User: The target is a DUF306 domain-containing protein from Bacteroidota, and the binder is an 88-residue minibinder. What is the site like?

Target: MSTAWIIGAQTKAKPVVPKWSGITYLQDQQTTDGEVSVKKFIELISKPIYVKDNRDNKFYTVNSFTITFGERGLYEDEAGKPMIVTDYLTRRCTDQVDTAMLKELRFRAKPGDTAYIENVMFRNENFKDKFSQEAQPIKIILTK

Starting binder: SLLRRALELLAEFRAAGGGEGSDREAPPGARRARSDDTERIARVVKRFVDRIDELSDPELEAFQYLFDFHPAITRRVIRRVDRERARQ

In silico complex, binder last:
Amino acid sequence: MSTAWIIGAQTKAKPVVPKWSGITYLQDQQTTDGEVSVKKFIELISKPIYVKDNRDNKFYTVNSFTITFGERGLYEDEAGKPMIVTDYLTRRCTDQVDTAMLKELRFRAKPGDTAYIENVMFRNENFKDKFSQEAQPIKIILTK
Amino acid sequence: SLLRRALELLAEFRAAGGGEGSDREAPPGARRARSDDTERIARVVKRFVDRIDELSDPELEAFQYLFDFHPAITRRVIRRVDRERARQ
């Protein structure tokens, strides 16, 4: 009994628990991590986002997520030395960003800014998940 | 011309991968320049243009930002400095 457990533990590593149950996609179910134009990003994020579940490769709506917008701006230190600094605005969302956040993005987002979509929670109806599963976060770099 | 020099300098900066991944936090006391503060923006442009051959990578990043998001002010200041140099 104990010898078999010791041998099994040495030859078969501890169970691998997948950190992410799926991959996060925007409304079109095609756009994910990477470069996205400002116009396309705002268009896609104004509607629900999705997760492609690793278990069945099907798309499911998201229960909740966090979006962080990284806005680049010109700053000056106390000596008046100019530099580029990124400010962050974070919102906790349900399946899409709210109207207020959309207004901020439309007004402020420009090429070079970033968006992080993280803490993405979903449930797969086909597996009758009792608890929400988490999808891999994505980083979007806004372009022209 | 000074404008041509500035554009060449920034093209070289971008070609070397400059500006990518700048996630710098604001140092204590740093203030954001408002986009409608044209006099402040013009002063920043002039500071860069006066030292155009001595700009660090963070300064080149800021100079590129000024061209991208304040192009009219940036070009106007550069042309003004160029004219002033020609008179001297």
């Amino acid at each position: 009994m104990s010898t078999a457990w010791i041998i099994g533990a040495q030859t078969k590593a501890k169970p691998v628990v997948p950190k992410w149950s799926g991959i996060t996609y925007l409304q079109d179910q095609q756009t994910t991590d990477g470069e996205v134009s400002v116009k396309k990003f705002i268009e896609l994020i104004s509607k629900p986002i999705y997760v492609k579940d690793n278990r069945d490769n099907k798309f499911y709506t998201v229960n909740s997520f966090t979006i962080t917008f990284g806005e680049r701006g010109l700053y000056e230190d106390e000596a008046g030395k100019p530099m580029i600094v990124t400010d962050y605005l974070t919102r906790r969302c349900t399946d899409q960003v709210d109207t207020a956040m959309l207004k901020e993005l439309r007004f402020r987002a420009k090429p070079g800014d970033t968006a992080y979509i993280e803490n993405v929670m979903f449930r797969n109806e086909n597996f009758k998940d009792k608890f929400s599963q988490e999808a891999q976060p994505i980083k979007i770099i806004l372009t022209k | 011309s000074l404008l041509r020099r500035a554009l060449e300098l920034l093209a070289e900066f971008r070609a070397a991968g400059g500006g990518e991944g700048s996630d710098r936090e604001a140092p204590p006391g740093a203030r954001r320049a408002r986009s409608d503060d044209t006099e402040r923006i013009a002063r920043v442009v002039k500071r860069f243009v006066d030292r155009i051959d001595e700009l660090s990578d963070p300064e080149l990043e800021a100079f590129q930002y000024l061209f991208d998001f304040h192009p009219a002010i940036t070009r106007r200041v550069i042309r003004r400095v160029d004219r002033e140099r020609a008179r001297q």

Advisor: It consists mainly of strands and a connecting loop, from target Glu71 to Tyr88, plus Lys110 and Pro111 in another loop. Nonpolar and charged side chains are mixed throughout. All structures and binding effects discussed here come from computation, not measurement.

User: With the starting binder as the current lead, what does A62E do?

Advisor: It is predicted to be strongly deleterious. Ala62, in the binder's third helix, rests against target Ile84, whereas the glutamate variant has no reliable pose. A larger, charged group probably fits this nonpolar contact poorly.

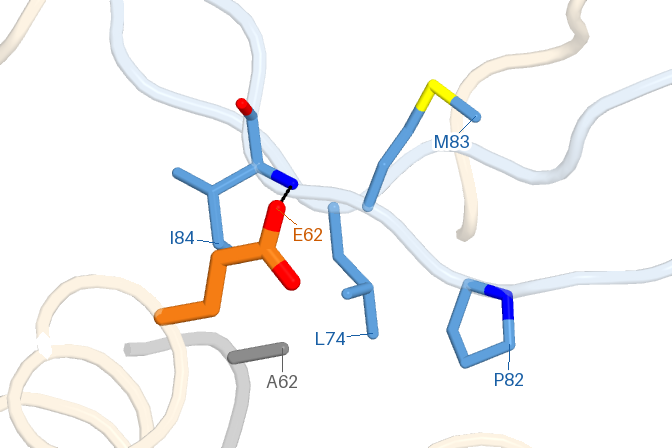
A62E beside target Leu74, Pro82, Met83 and Ile84, with the old side chain gray, the new one orange and target residues blue. In every panel, a dashed line is a polar contact in that particular model; some don't hold up in repeat predictions, and the text doesn't count them.

User: And Y65I?

Advisor: Predicted affinity is much lower. Binder Tyr65, also in the third helix, lies across target Gly73, Leu74, Ile84 and Lys110. With isoleucine the binder cannot be placed confidently, suggesting that a short, branched group cannot replace the broad ring.

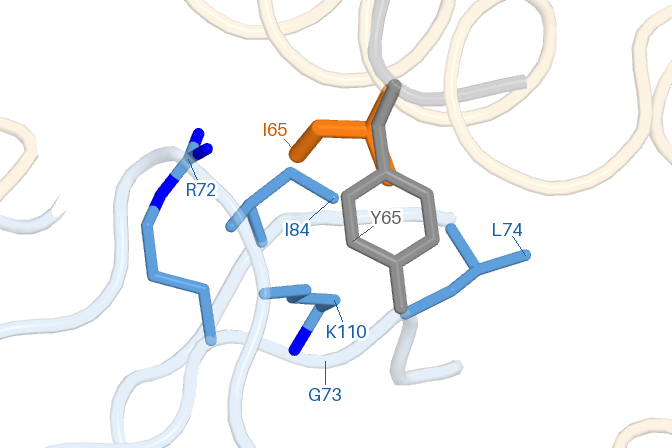
Y65I laid onto the earlier pose, with target Arg72, Gly73, Leu74, Ile84 and Lys110.

User: How does A62S fare?

Advisor: It is inferior by the score. Serine touches target Ile84 as alanine does, so the cost may come from putting a hydroxyl in nonpolar surroundings.

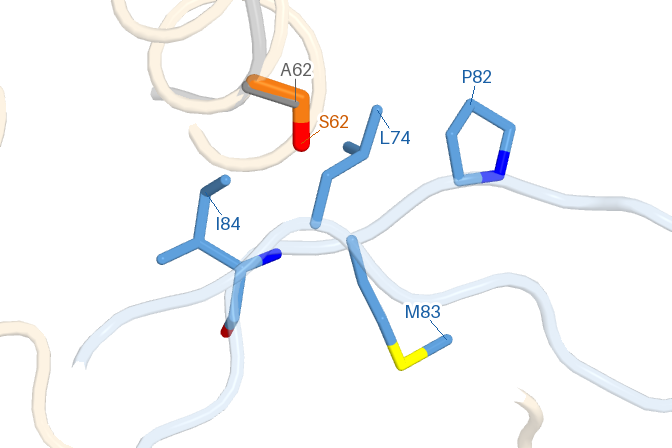
A62S with target Leu74, Pro82, Met83 and Ile84.

User: What about D23F?

Advisor: The substitution is predicted to be neutral. In a binder loop, Asp23 hydrogen-bonds to target Tyr88; phenylalanine leans against that residue instead, and binder Tyr65 gains contact with target Arg72. The exchange seems even, and the current lead stays.

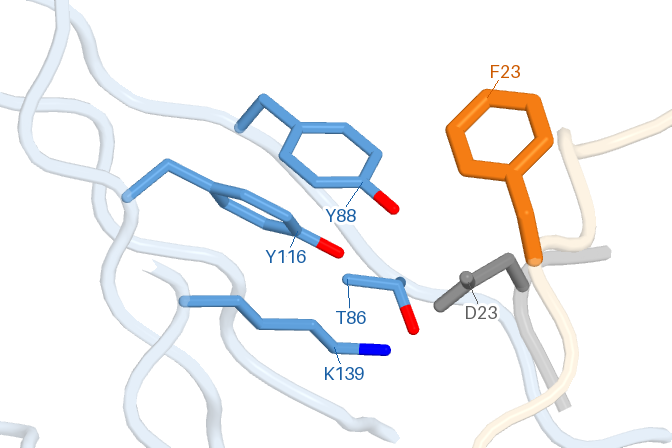
D23F with target Thr86, Tyr88, Tyr116 and Lys139.

User: And R24A, next door?

Advisor: Predicted affinity is about the same. This loop residue loses its hydrogen bond to the backbone of target Ile84 but keeps a backbone-to-backbone bond with target Thr86. The long side chain appears dispensable.

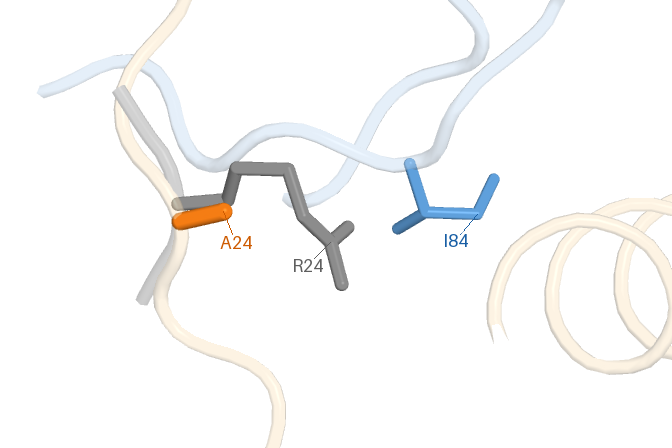
R24A with target Ile84.

User: What happens with A33R?

Advisor: Predicted affinity is lower. Binder loop residue Ala33 nestles against target Leu74, and their backbones hydrogen-bond; arginine only grazes target Tyr75. Binder Pro27, Arg31 and Arg32 lose their links to target Met83, Glu76 and Glu71, respectively. The bulk apparently displaces the loop, and new contacts from binder Glu25 to target Tyr88 and binder Arg47 to target Glu76 do not compensate.

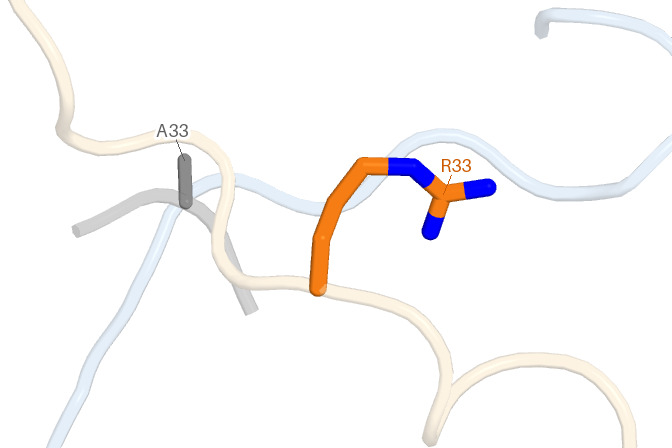
A33R with the old binder laid onto the new pose and no target residue near enough to draw.

User: How about E61D?

Advisor: It is level by the score. At this third-helix position, either acid forms a salt bridge with target Arg72 and touches target Ile84, so the shorter reach seems sufficient.

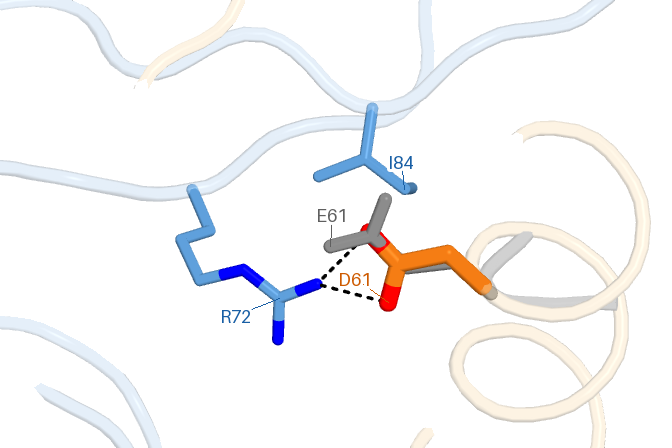
E61D with target Arg72 and Ile84.

User: What does Y65N do?

Advisor: This variant is far inferior by the score. Tyrosine's spread of contacts around target Leu74 and Ile84 gives way to an uncertain pose. A small polar amide presumably cannot cover that surface.

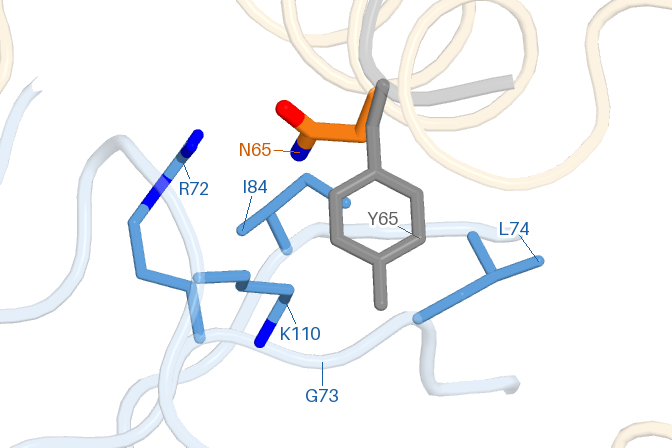
Y65N laid onto the earlier pose, with target Arg72, Gly73, Leu74, Ile84 and Lys110.

User: And A62K?

Advisor: Predicted affinity is far lower. With lysine replacing the methyl against target Ile84, no dependable arrangement emerges. Both charges fare badly here, which points to size or charge burial rather than sign.

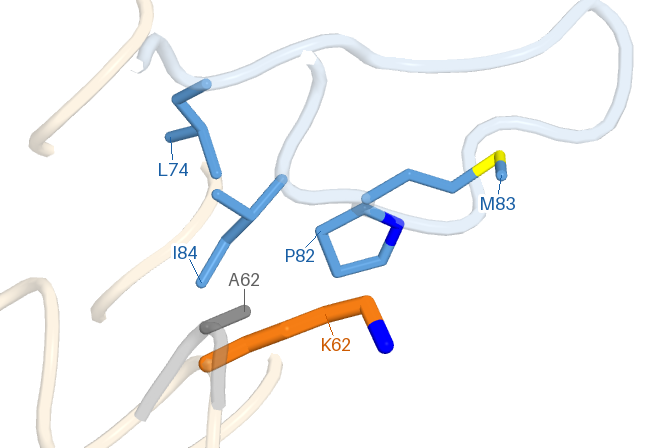
A62K with target Leu74, Pro82, Met83 and Ile84.

User: What is the effect of T38P?

Advisor: It is predicted to be neutral. Neither residue at this second-helix position touches the target consistently. Proline can disturb helices, and binder Tyr65 does lose contact with target Leu74, but at no evident cost.

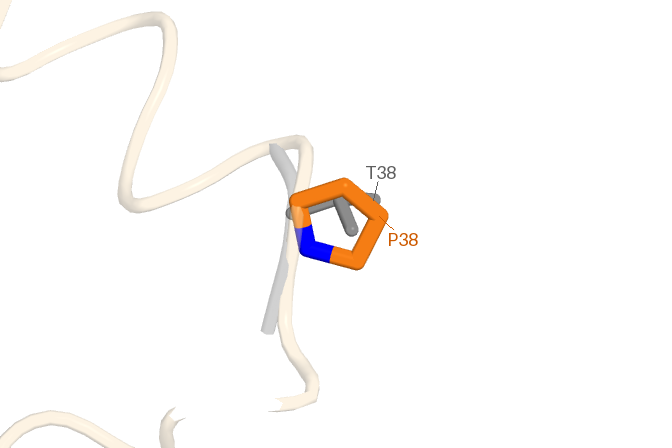
T38P, with no target residue near enough to draw.

User: How does A62L compare?

Advisor: It is far inferior to the current lead by the score. Alanine's fit against target Ile84 is replaced by an unreliable pose. Since leucine is nonpolar too, crowding is the likely cause.

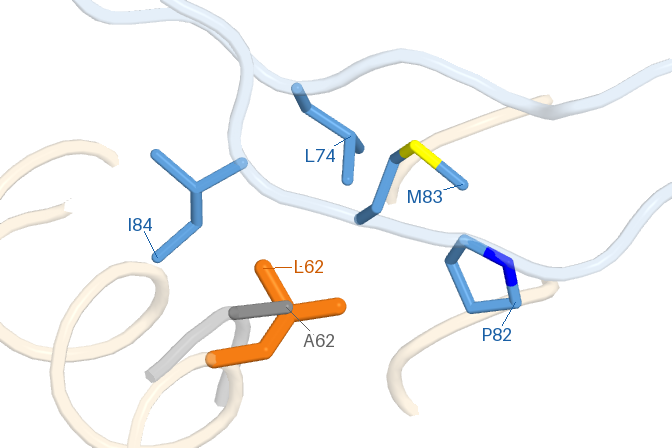
A62L with target Leu74, Pro82, Met83 and Ile84.

User: What about R32W?

Advisor: Predicted affinity is essentially unchanged. Binder loop residue Arg32 pairs with target Glu71 and lies against Tyr75, but sits near the target's like-charged Lys110. Tryptophan instead covers target Arg72, Gly73, Val85 and Asp87. Elsewhere the loop gains contacts with target Val85, Thr86 and Tyr88 while losing others with Met83 and Glu76, so the changes may cancel.

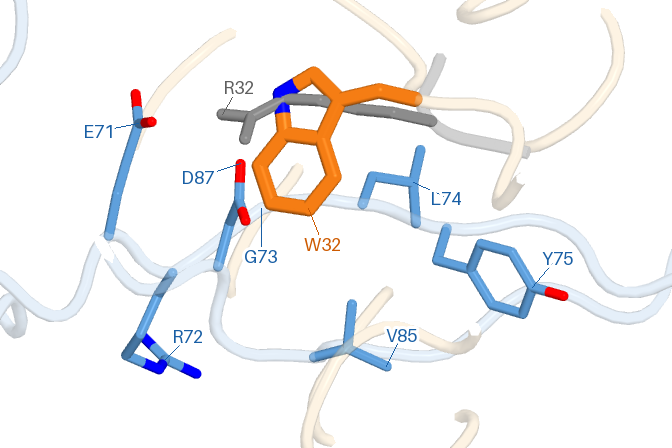
R32W with target Glu71 through Tyr75, Val85 and Asp87.

User: And V44E?

Advisor: That is predicted to be deleterious. Val44, in the binder's second helix, meets target Pro82, while glutamate leaves the docking uncertain. A carboxylate is probably a poor partner for proline's nonpolar ring.

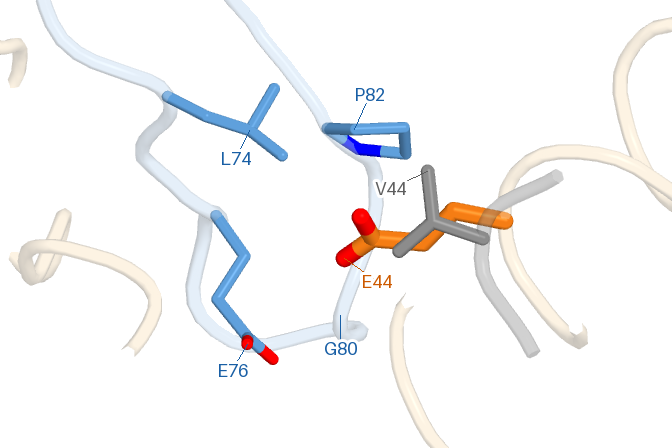
V44E with target Leu74, Glu76, Gly80 and Pro82.

User: How does R24N fare?

Advisor: The score is about level. Asparagine keeps a hydrogen bond to the backbone of target Ile84, though the backbone bond with target Thr86 disappears. Together with R24A, this suggests either bond can be spared.

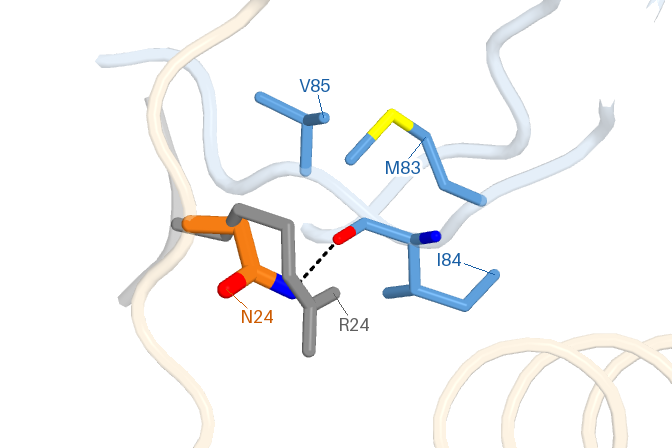
R24N with target Met83, Ile84 and Val85.

User: What does L66F do?

Advisor: Predicted affinity is much lower. Binder Leu66, in the third helix, only brushes target Leu74, yet phenylalanine yields no trustworthy pose. That faint contact explains little; the ring might crowd the interface or the binder's own core.

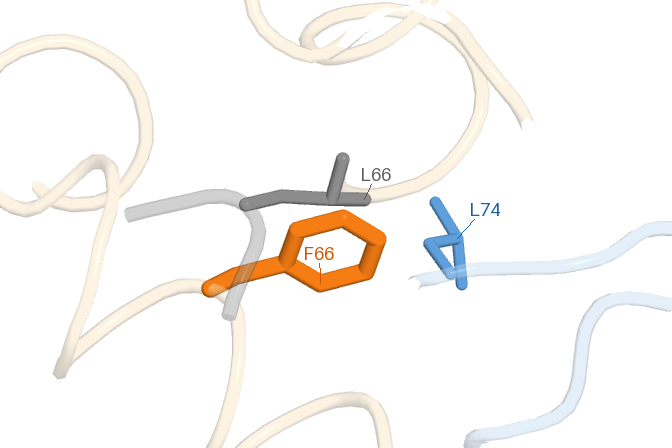
L66F with target Leu74.

User: And A62M?

Advisor: It is predicted to be highly deleterious. Where alanine tucks against target Ile84, methionine leaves the binder without a convincing placement. Even a flexible side chain seems too large here.

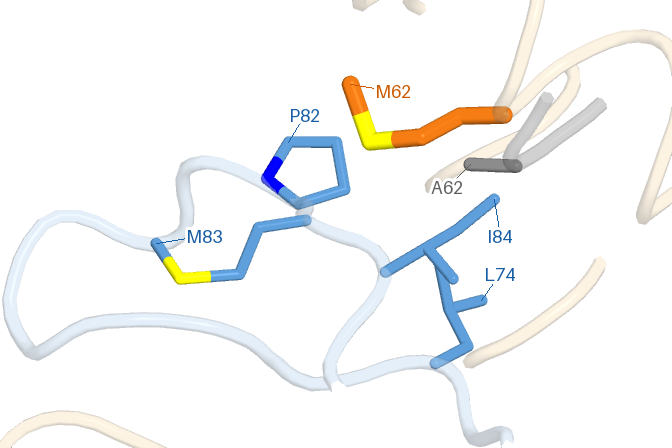
A62M with target Leu74, Pro82, Met83 and Ile84.

User: What happens with E61L?

Advisor: The variant is inferior by the score. Leucine still touches target Ile84 but forfeits the salt bridge to target Arg72, and binder Arg24 loses its backbone bond with target Thr86. Since aspartate is tolerated, the negative charge probably matters.

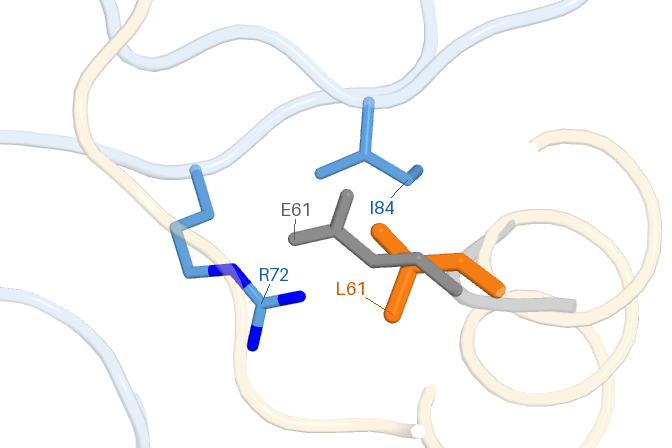
E61L with target Arg72 and Ile84.

User: How about S56D?

Advisor: Predicted affinity is much higher, and this variant becomes the current lead. Ser56, in a binder loop, has no steady partner on the target, whereas aspartate forms a salt bridge with target Lys81. Binder Glu59 also gains contact with that lysine, and binder Ala62 with target Met83. The charge pair plausibly helps seat the start of the third helix.

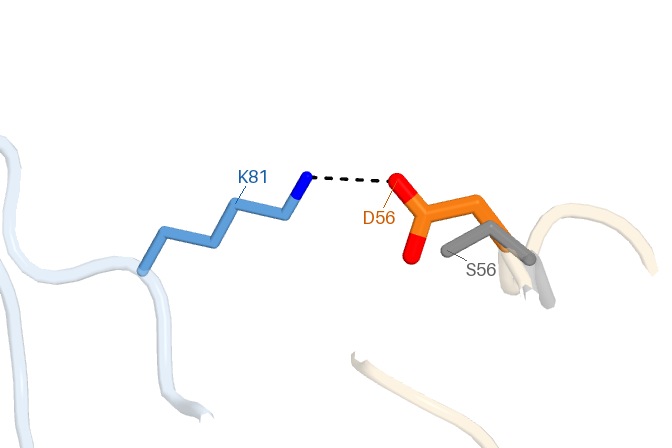
S56D with target Lys81.

User: What does F48I do on top of S56D?

Advisor: It is predicted to be beneficial and is carried forward. Both side chains at this second-helix position rest on target Pro82. With isoleucine, binder Glu59 reaches that proline too, while binder Arg24 loses its backbone bond with target Thr86. The smaller nonpolar group may let the helices settle more snugly.

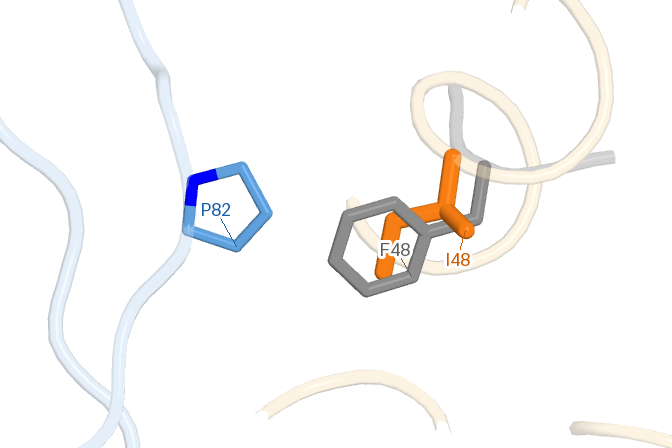
F48I with target Pro82.

User: Which design is best overall?

Advisor: The one carrying S56D and F48I, which is far superior to the start by the score and has a confidently predicted interface.

Its sequence: SLLRRALELLAEFRAAGGGEGSDREAPPGARRARSDDTERIARVVKRIVDRIDELDDPELEAFQYLFDFHPAITRRVIRRVDRERARQ

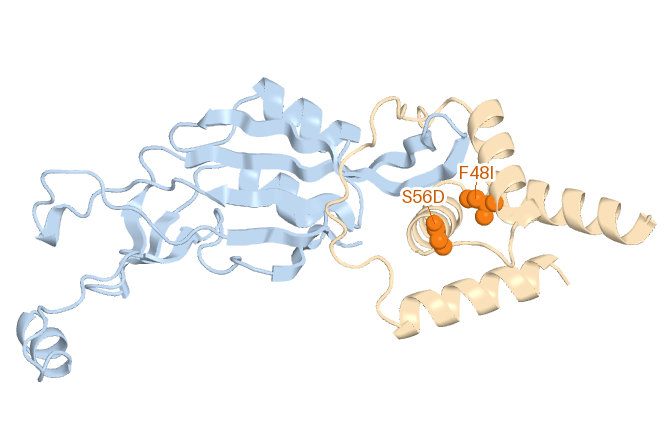
The whole final complex, with the target pale blue, the binder pale orange and the S56D and F48I side chains as orange spheres.

User: So what does this target want from a binder?

Advisor: The predictions favor a close nonpolar fit over target Leu74, Pro82 and Ile84. On the binder, that means tiny alanine at 62, tyrosine's broad ring at 65, valine at 44 and isoleucine at 48, with leucine kept at 66. Around this patch they favor acids: binder Asp56 facing target Lys81, and glutamate or aspartate at 61 facing target Arg72. In the binder's loop, alanine at 33 suits the backbone pairing with target Leu74, while positions 23, 24 and 32 tolerate the substitutions tried, as does helical position 38.

The predictions argue against enlarging the binder's Ala62 or making it polar, trading Tyr65 for a smaller residue, removing the charge at 61, and placing glutamate at 44, arginine at 33 or phenylalanine at 66.